# Substitutions in a minibinder against a NifU C-terminal domain

The binder covers a largely helical surface, with adjoining loops, on a NifU C-terminal domain-containing protein from Bacteroidota, part of the NIF system for iron-sulfur cluster assembly. The starting design is a 92-residue minibinder that meets this surface with strands, loops and helices.

Target sequence: MMNKQDIISKVEIGLNKVRPFLQSDGGDVRIVDLSEDGVLKLEFLGNCSSCSMSNMTFKSGIEENVLMEAPEINSIIVTNLTAN

Starting binder sequence: SLLPVELLTAEPIDKNGRQAIFMKIGGLFWMFVADLKKKTIKAFLLSKDFKRAERLYDRVIEAFRKFAKENPKEFGKYAGYRFISPEDWANH

Co-folded model of the target and the binder:
Amino acid sequence: MMNKQDIISKVEIGLNKVRPFLQSDGGDVRIVDLSEDGVLKLEFLGNCSSCSMSNMTFKSGIEENVLMEAPEINSIIVTNLTAN
Amino acid sequence: SLLPVELLTAEPIDKNGRQAIFMKIGGLFWMFVADLKKKTIKAFLLSKDFKRAERLYDRVIEAFRKFAKENPKEFGKYAGYRFISPEDWANH
């Protein structure tokens, strides 16, 4: 039985691997919630001038890094993706 | 001619036989995820310039393969891996 706090710590490790690249584009990402069912909710933060395609690329990179560090996650929802 | 290449960091191979390799190639940031079981590589763009990345993609692959050959102890096995095309390149 995995500890929720332990899973969140692993998620943060994965997120930190991509944050420098997000931040270079004026963005960021944060953990909103982790459900008991293993659904991870993330929020993409910031401004992106060509965001629809860039968000897809960053979303895939975020998801891959998270799942490599925290395979206990069953699915990932990334919210608040805005083209701004 | 080959694009400039810089290794930023490489993660250890995980329990599922995958390795994430972060690189700057052609002035763009990339994450390559090698799958040692399937002998494939997925390239993830971590920069916003999608159009430039799409134009450079084949040259990026060539630059990665050369880098792998030049660093055979750590990365030589990847020189022959099959690249899985990014799903979204064809739609843009």
């Amino acid at each position: 039985m995995m500890n929720k706090q332990d899973i969140i710590s692993k998620v943060e490790i994965g997120l930190n691997k991509v944050r420098p690249f997000l931040q270079s584009d004026g963005g960021d990402v944060r953990i909103v919630d982790l459900s008991e069912d293993g659904v991870l909710k993330l929020e993409f933060l910031g401004n992106c001038s060509s965001c629809s395609m860039s968000n897809m690329t960053f979303k895939s990179g975020i998801e891959e890094n998270v799942l490599m560090e925290a395979p206990e996650i069953n699915s990932i929802i990334v919210t608040n993706l805005t083209a701004n | 001619s080959l694009l400039p290449v810089e290794l930023l960091t490489a993660e250890p191979i995980d329990k599922n036989g995958r390795q994430a390799i972060f690189m700057k190639i052609g002035g763009l940031f990339w994450m390559f995820v090698a799958d040692l079981k399937k002998k494939t590589i997925k390239a993830f763009l971590l920069s916003k310039d999608f159009k430039r990345a799409e134009r450079l993609y084949d040259r990026v692959i060539e630059a990665f393969r050369k880098f792998a050959k030049e660093n055979p102890k750590e990365f030589g096995k990847y020189a022959g891996y099959r690249f899985i095309s990014p799903e979204d390149w064809a739609n843009h």

All structures and changes in binding described here are computed, and none is measured.

At the outset, binder residues Leu8, Phe22, Phe29 and Leu46 surround target Phe21, while binder Met31 and Phe44 lie against the stretch from target Ser60 to Asn65. Binder Glu11 and Arg18 form salt bridges with target Lys17 and Glu64, respectively. Each step makes substitutions in the baseline, the best design up to that point, and is compared with it.

## Step 1: F22Y

The F22Y change is predicted to hurt binding. Binder Phe22, on the second strand, packs against target Phe21. Tyrosine keeps that contact and adds a hydrogen bond to target Asn65. Elsewhere, some packing is gained, but binder Arg18 leaves target Met68 and binder Leu45 leaves target Thr57. The new bond may not repay the cost of removing water from a hydroxyl at this nonpolar site. Phe22 stays.

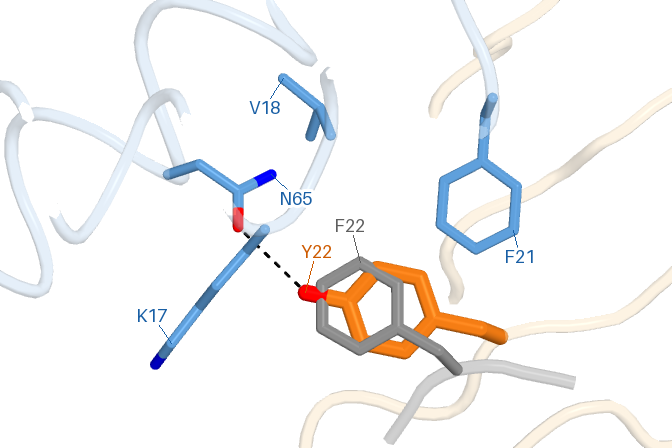
F22Y beside target Lys17, Val18, Phe21 and Asn65, with the old side chain in gray, the new one in orange and target residues in blue. Throughout, dashed lines are the polar contacts of just the one model drawn; the discussion ignores those that don't recur across predictions.

## Step 2: W89Y

W89Y likely leaves predicted binding neither tighter nor looser than in the baseline. Binder Trp89, in the third helix, has no persistent target contact, whereas tyrosine rests on target Ser60. The pose shifts, bringing binder Phe50 onto target Cys51 and Phe58 and binder Ala90 onto target Met56. Binder Met31 loses target Glu64, however, and binder Leu45 loses target Thr57. Gains and losses appear to cancel, and the baseline is unchanged.

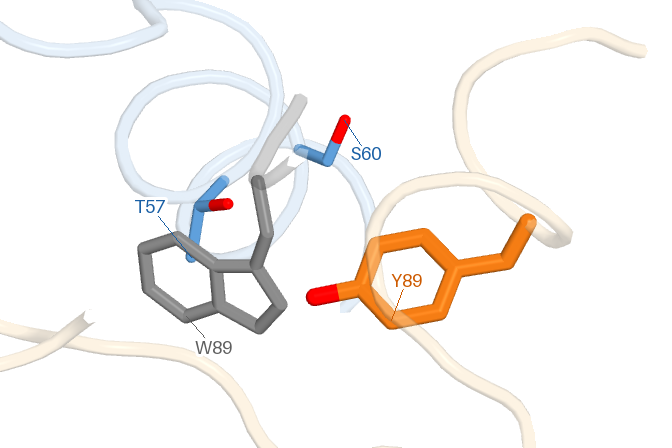
W89Y near target Thr57 and Ser60, with the old binder superimposed on the new pose.

## Step 3: V33N

For V33N, the prediction is weaker binding. Binder Val33, on the third strand, only grazes target Glu64 and Met68. Asparagine hydrogen-bonds to Glu64, but binder Arg18 loses both its salt bridge to that residue and its packing on Met68, and binder Met31 comes off target Gly61. Trading a charged pair and nonpolar packing for a neutral hydrogen bond is plausibly a poor exchange. Val33 is retained.

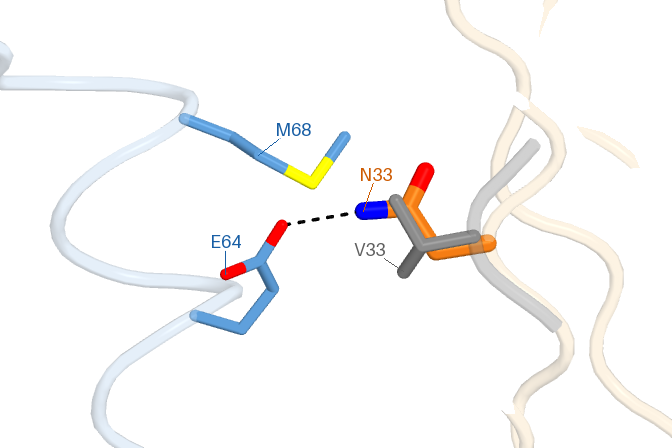
V33N with target Glu64 and Met68.

## Step 4: L45N

In the L45N variant, predicted recognition of the target improves over the baseline. Binder Leu45, on the fourth strand, packs against target Thr57; Asn45 instead hydrogen-bonds to it through the binder's backbone. Binder Phe50 also gains packing on target Cys48 and Phe58, and binder Pro86 reaches Thr57. Because the new bond uses the backbone, the benefit may come from a smaller, polar side chain letting this region settle against the target. L45N enters the baseline.

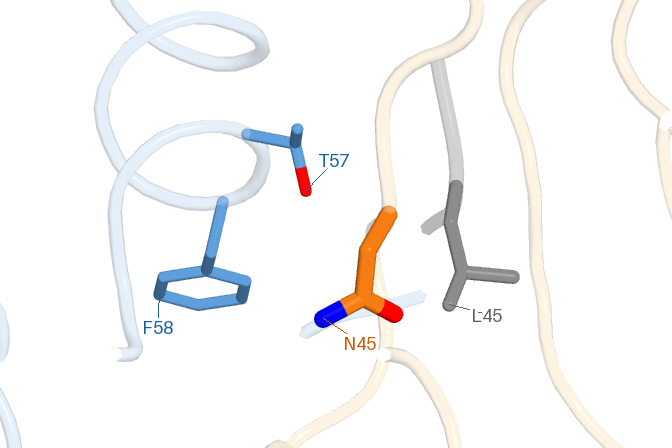
L45N with target Thr57 and Phe58.

## Step 5: K48F and W89Y

The variant with K48F and W89Y is modelled as a better binder than the baseline. Binder Lys48, in a loop, packs on target Asp25 and hydrogen-bonds to it through its own backbone. Phenylalanine preserves both interactions and extends the packing to target Leu22, Gly27, Cys48 and Phe58, a mostly nonpolar pocket suited to an aromatic ring. Binder Trp89, which in this baseline touches target Thr57 and Ser60, keeps only Ser60 as tyrosine.

Elsewhere, binder Lys42 forms a salt bridge with target Glu64, and binder Phe29 reaches target Ser24. Binder Asn45 exchanges its backbone bond to Thr57 for a hydrogen bond to target Asn55, and binder Phe50 leaves target Cys48. Since W89Y alone was neutral in step 2, K48F is the likelier source of the gain, although that test used an earlier baseline. Both substitutions are carried forward.

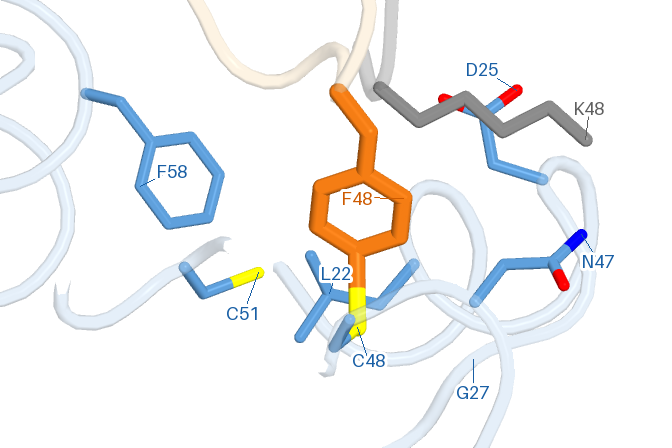
K48F among target Leu22, Asp25, Gly27, Cys48 and Phe58.

## Step 6: D14S

Carrying D14S, the binder is expected to bind much like the baseline. Binder Asp14 lies in a loop that just brushes target Met68, and serine makes no lasting contact. The salt bridge from binder Lys42 to target Glu64 disappears without evident cost, suggesting that neither it nor position 14 contributes much. Asp14 remains.

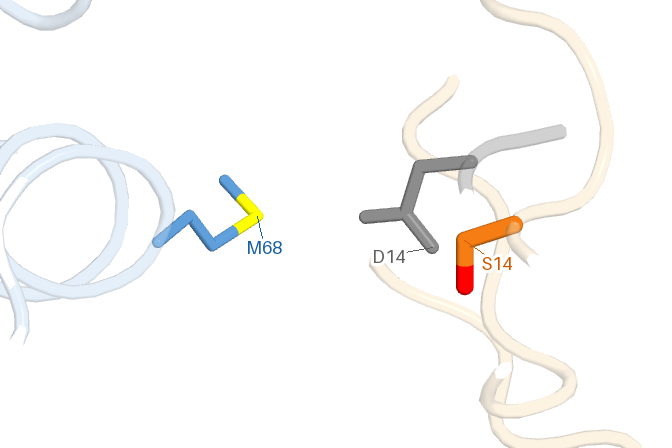
D14S near target Met68.

## Step 7: F48L and A90S

Together, F48L and A90S are predicted to be neutral for binding. Binder Leu48 retains the backbone bond to target Asp25 and the packing on target Asp25, Cys48 and Phe58, but does not reach target Leu22 or Gly27 as phenylalanine does. In the third helix, binder Ser90 keeps alanine's contact with target Met56 and adds a hydrogen bond to target Ser60. Either leucine fills the pocket adequately or the new bond offsets a loss; this pair cannot distinguish the two. Neither substitution is adopted.

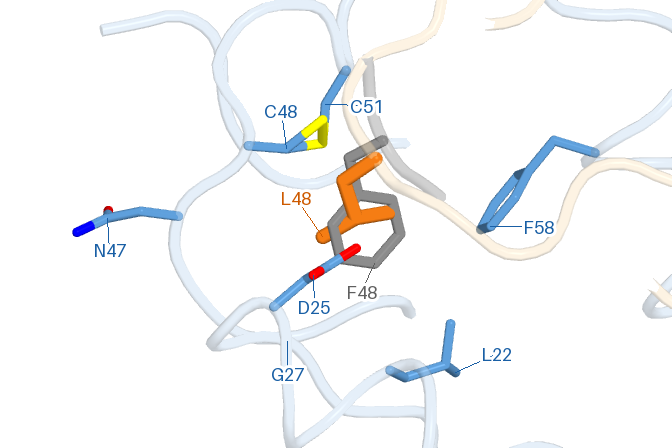
F48L with target Leu22, Asp25, Gly27, Cys48 and Phe58.

## Step 8: F50P

F50P likely makes for a looser binder than the baseline, according to the prediction. Binder Phe50, in the first helix, lies against target Asn55 and Phe58, whereas proline touches only target Ser52. Binder Asn45 and Tyr57 both lose packing on target Thr57, with Tyr57 moving to target Met56, and binder Phe29 leaves target Ser24. Proline lacks the reach of the aromatic ring and also restricts the backbone, either of which could account for the decline. Phe50 stays.

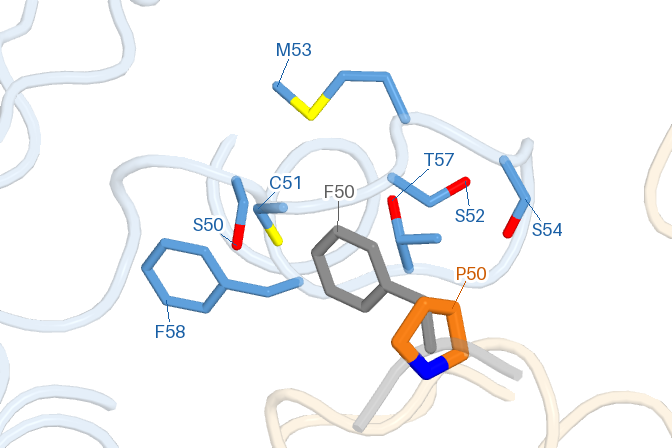
F50P near target Ser52, Thr57 and Phe58.

## Step 9: F44W and F50E

For F44W with F50E, the computed outcome is far weaker binding. In the baseline, binder Phe44 on the fourth strand covers target Ser60, Gly61 and Glu64, and binder Phe50 covers target Asn55 and Phe58. The variant cannot be placed reliably on the target, so its contacts are unknown. Tryptophan may be too bulky for the close approach at Gly61, and glutamate would put a charge beside the nonpolar Phe58. The loss cannot be assigned to either substitution, and both are discarded.

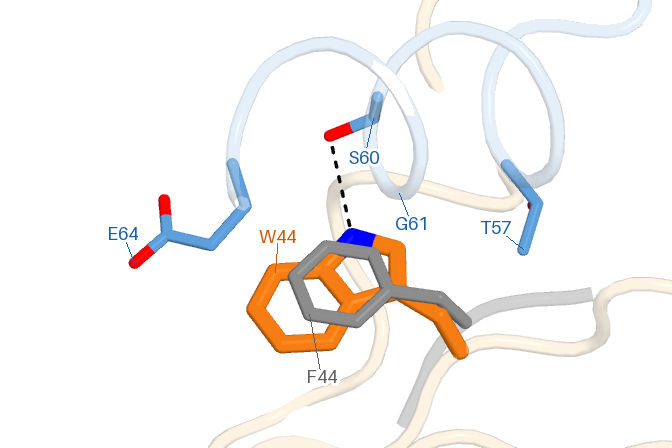
F44W with target Thr57, Ser60, Gly61 and Glu64.

## Step 10: F50L

In the F50L variant, modelled recognition of the target is poorer than in the baseline. Leucine packs on target Asn55 and Phe58, as phenylalanine does. Binder Tyr89 gains target Thr57, but binder Asn45 loses its hydrogen bond to Asn55. Hydrophobicity alone therefore seems insufficient: a flat ring may fit Phe58 better and help hold Asn55 in position. The baseline keeps Phe50.

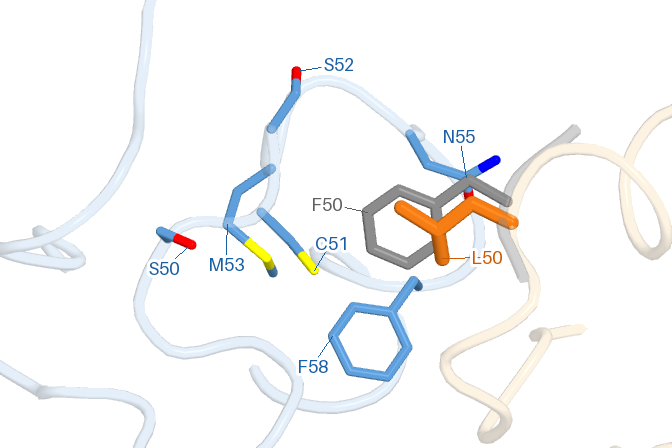
F50L with target Met53, Asn55 and Phe58.

## Step 11: L8K and A20S

The variant with L8K and A20S is predicted to be a better binder than the baseline. On the first strand, binder Lys8 packs against target Phe21 just as Leu8 does, presumably using the hydrocarbon portion of its side chain. On the second strand, binder Ala20 has no consistent contact, and serine only skims target Met68. These small differences do not explain the improvement, and neither substitution is tested alone. Both join the baseline.

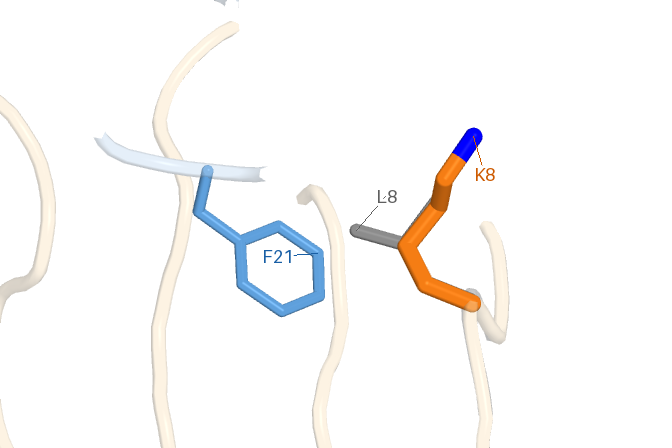
L8K beside target Phe21.

## Step 12: E74K

Carrying E74K, the binder is computed to bind about as well as the baseline. Position 74 lies in the binder's second helix, where neither glutamate nor lysine holds a contact with the target. The charge reversal is probably too remote from the interface to matter. Glu74 is retained.

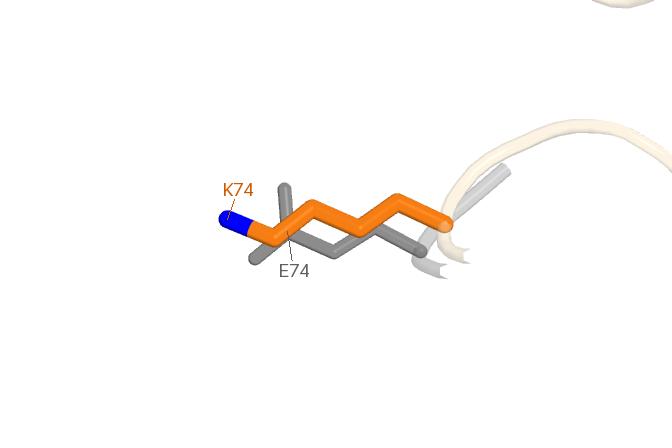
E74K, with no target residue close enough to be drawn.

## Step 13: F50L

The F50L change, now made alongside Lys8 and Ser20, is again predicted to hurt binding. As in step 10, leucine preserves the packing on target Asn55 and Phe58 while binder Asn45 loses its hydrogen bond to Asn55. The recurrence supports the inference that the shape of residue 50 influences the neighboring polar contact. Phe50 remains.

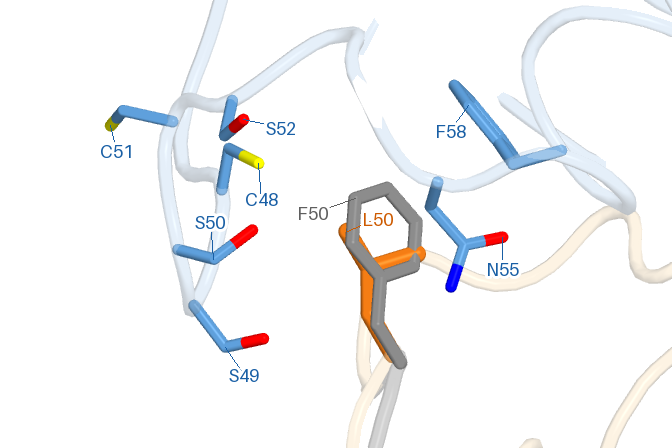
F50L with target Cys48, Ser52, Asn55 and Phe58.

## Step 14: F22L

Relative to the baseline, F22L is expected to loosen binding. Binder Phe22 now packs on both target Lys17 and Phe21, and leucine reaches only Phe21. Binder Glu11 loses its packing and salt bridge with Lys17, and binder Asn45 loses its bond to target Asn55, although binder Tyr89 gains target Thr57. Taken with step 1, this suggests that the site prefers a full aromatic ring without a hydroxyl. Phe22 is kept.

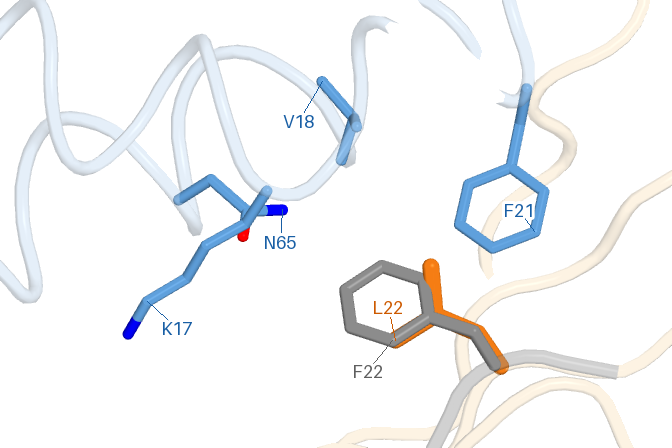
F22L with target Lys17, Val18, Phe21 and Asn65.

## Step 15: K42Q and F50M

For K42Q with F50M, the prediction is much weaker binding. On the fourth strand, binder Gln42 loses the salt bridge that lysine makes with target Glu64, which instead pairs with binder Arg18 and hydrogen-bonds to binder Tyr89. Binder Met50 keeps target Asn55 and Phe58 and adds target Met53. Binder Phe22 leaves target Lys17, and binder Pro86 leaves target Met56.

The contacts do not readily explain so large a drop. The Lys42 bridge was lost harmlessly in step 6, which casts suspicion on the flexible methionine, but the two effects are not separated. Neither substitution is adopted.

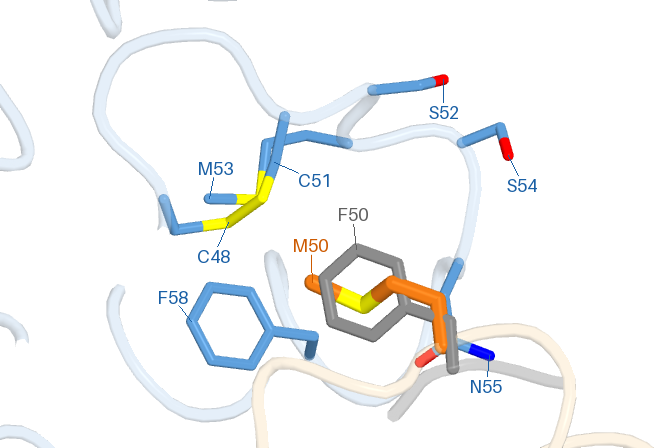
F50M with target Met53, Asn55 and Phe58.

## Step 16: F48K and F50A

With F48K and F50A, predicted recognition of the target falls below the baseline. Binder Lys48 keeps its backbone bond and packing with target Asp25, adds a hydrogen bond to that residue's backbone and touches target Ser50. It gives up target Leu22, Gly27, Cys48 and Phe58. Binder Ala50 retains target Asn55 but also loses Phe58. Binder Asn45 and Glu54 both lose hydrogen bonds to Asn55, and Asn45 comes off target Thr57. Removing both rings probably strips too much nonpolar packing from this region, though their separate shares are unknown. The baseline stands.

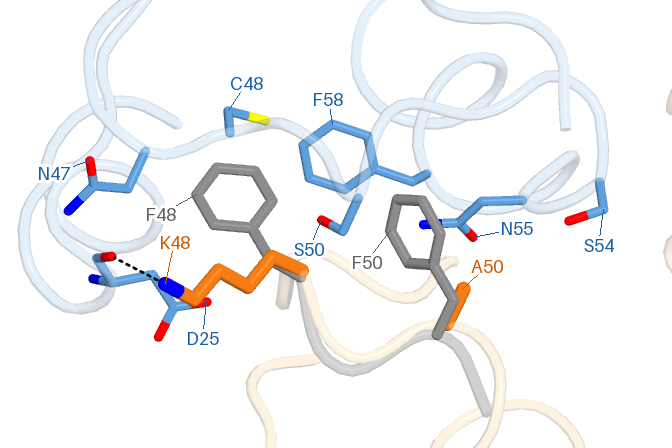
F48K and F50A with target Asp25, Cys48, Ser50, Asn55 and Phe58.

## The final design

The best design is the baseline from step 11, carrying L8K, A20S, L45N, K48F and W89Y. It is predicted to bind far better than the starting design, and its interface is modelled with confidence.

Final binder sequence: SLLPVELKTAEPIDKNGRQSIFMKIGGLFWMFVADLKKKTIKAFNLSFDFKRAERLYDRVIEAFRKFAKENPKEFGKYAGYRFISPEDYANH

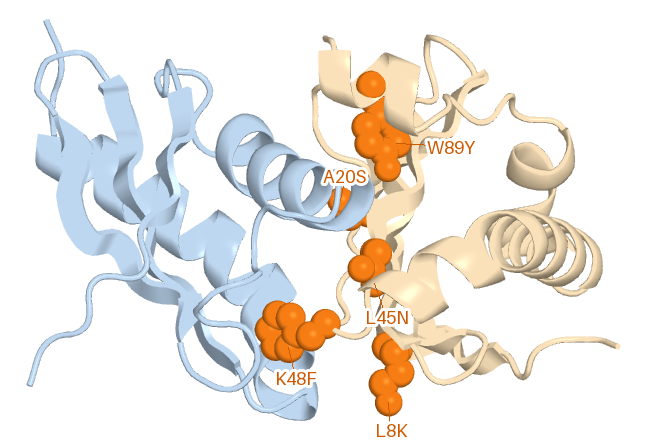
The final complex, with the target in pale blue, the binder in pale orange and side chains that differ from the start as orange spheres.

## What the target wants from a binder

The predictions favor nonpolar packing around target Phe21 and Phe58. Binder Lys8, Phe22, Phe29 and Leu46 surround Phe21, and at position 22 phenylalanine is preferred to tyrosine or leucine. Beside Phe58, the predictions favor a large hydrophobic residue at binder position 48, either phenylalanine or possibly leucine, and phenylalanine at position 50, where every variant carrying a replacement fares worse. Binder Met31 and Phe44 cover the helix around target Gly61, though neither is varied alone.

Among polar contacts, the favored design has asparagine at binder position 45 bonding to target Asn55, the backbone of binder residue 48 bonding to target Asp25, and binder Glu11 paired with target Lys17. Binder positions 14, 74 and 89 tolerate the substitutions tried. The predictions argue against replacing the rings at positions 22 and 50, and against adding a hydrogen bond at the expense of existing contacts, as F22Y and V33N do.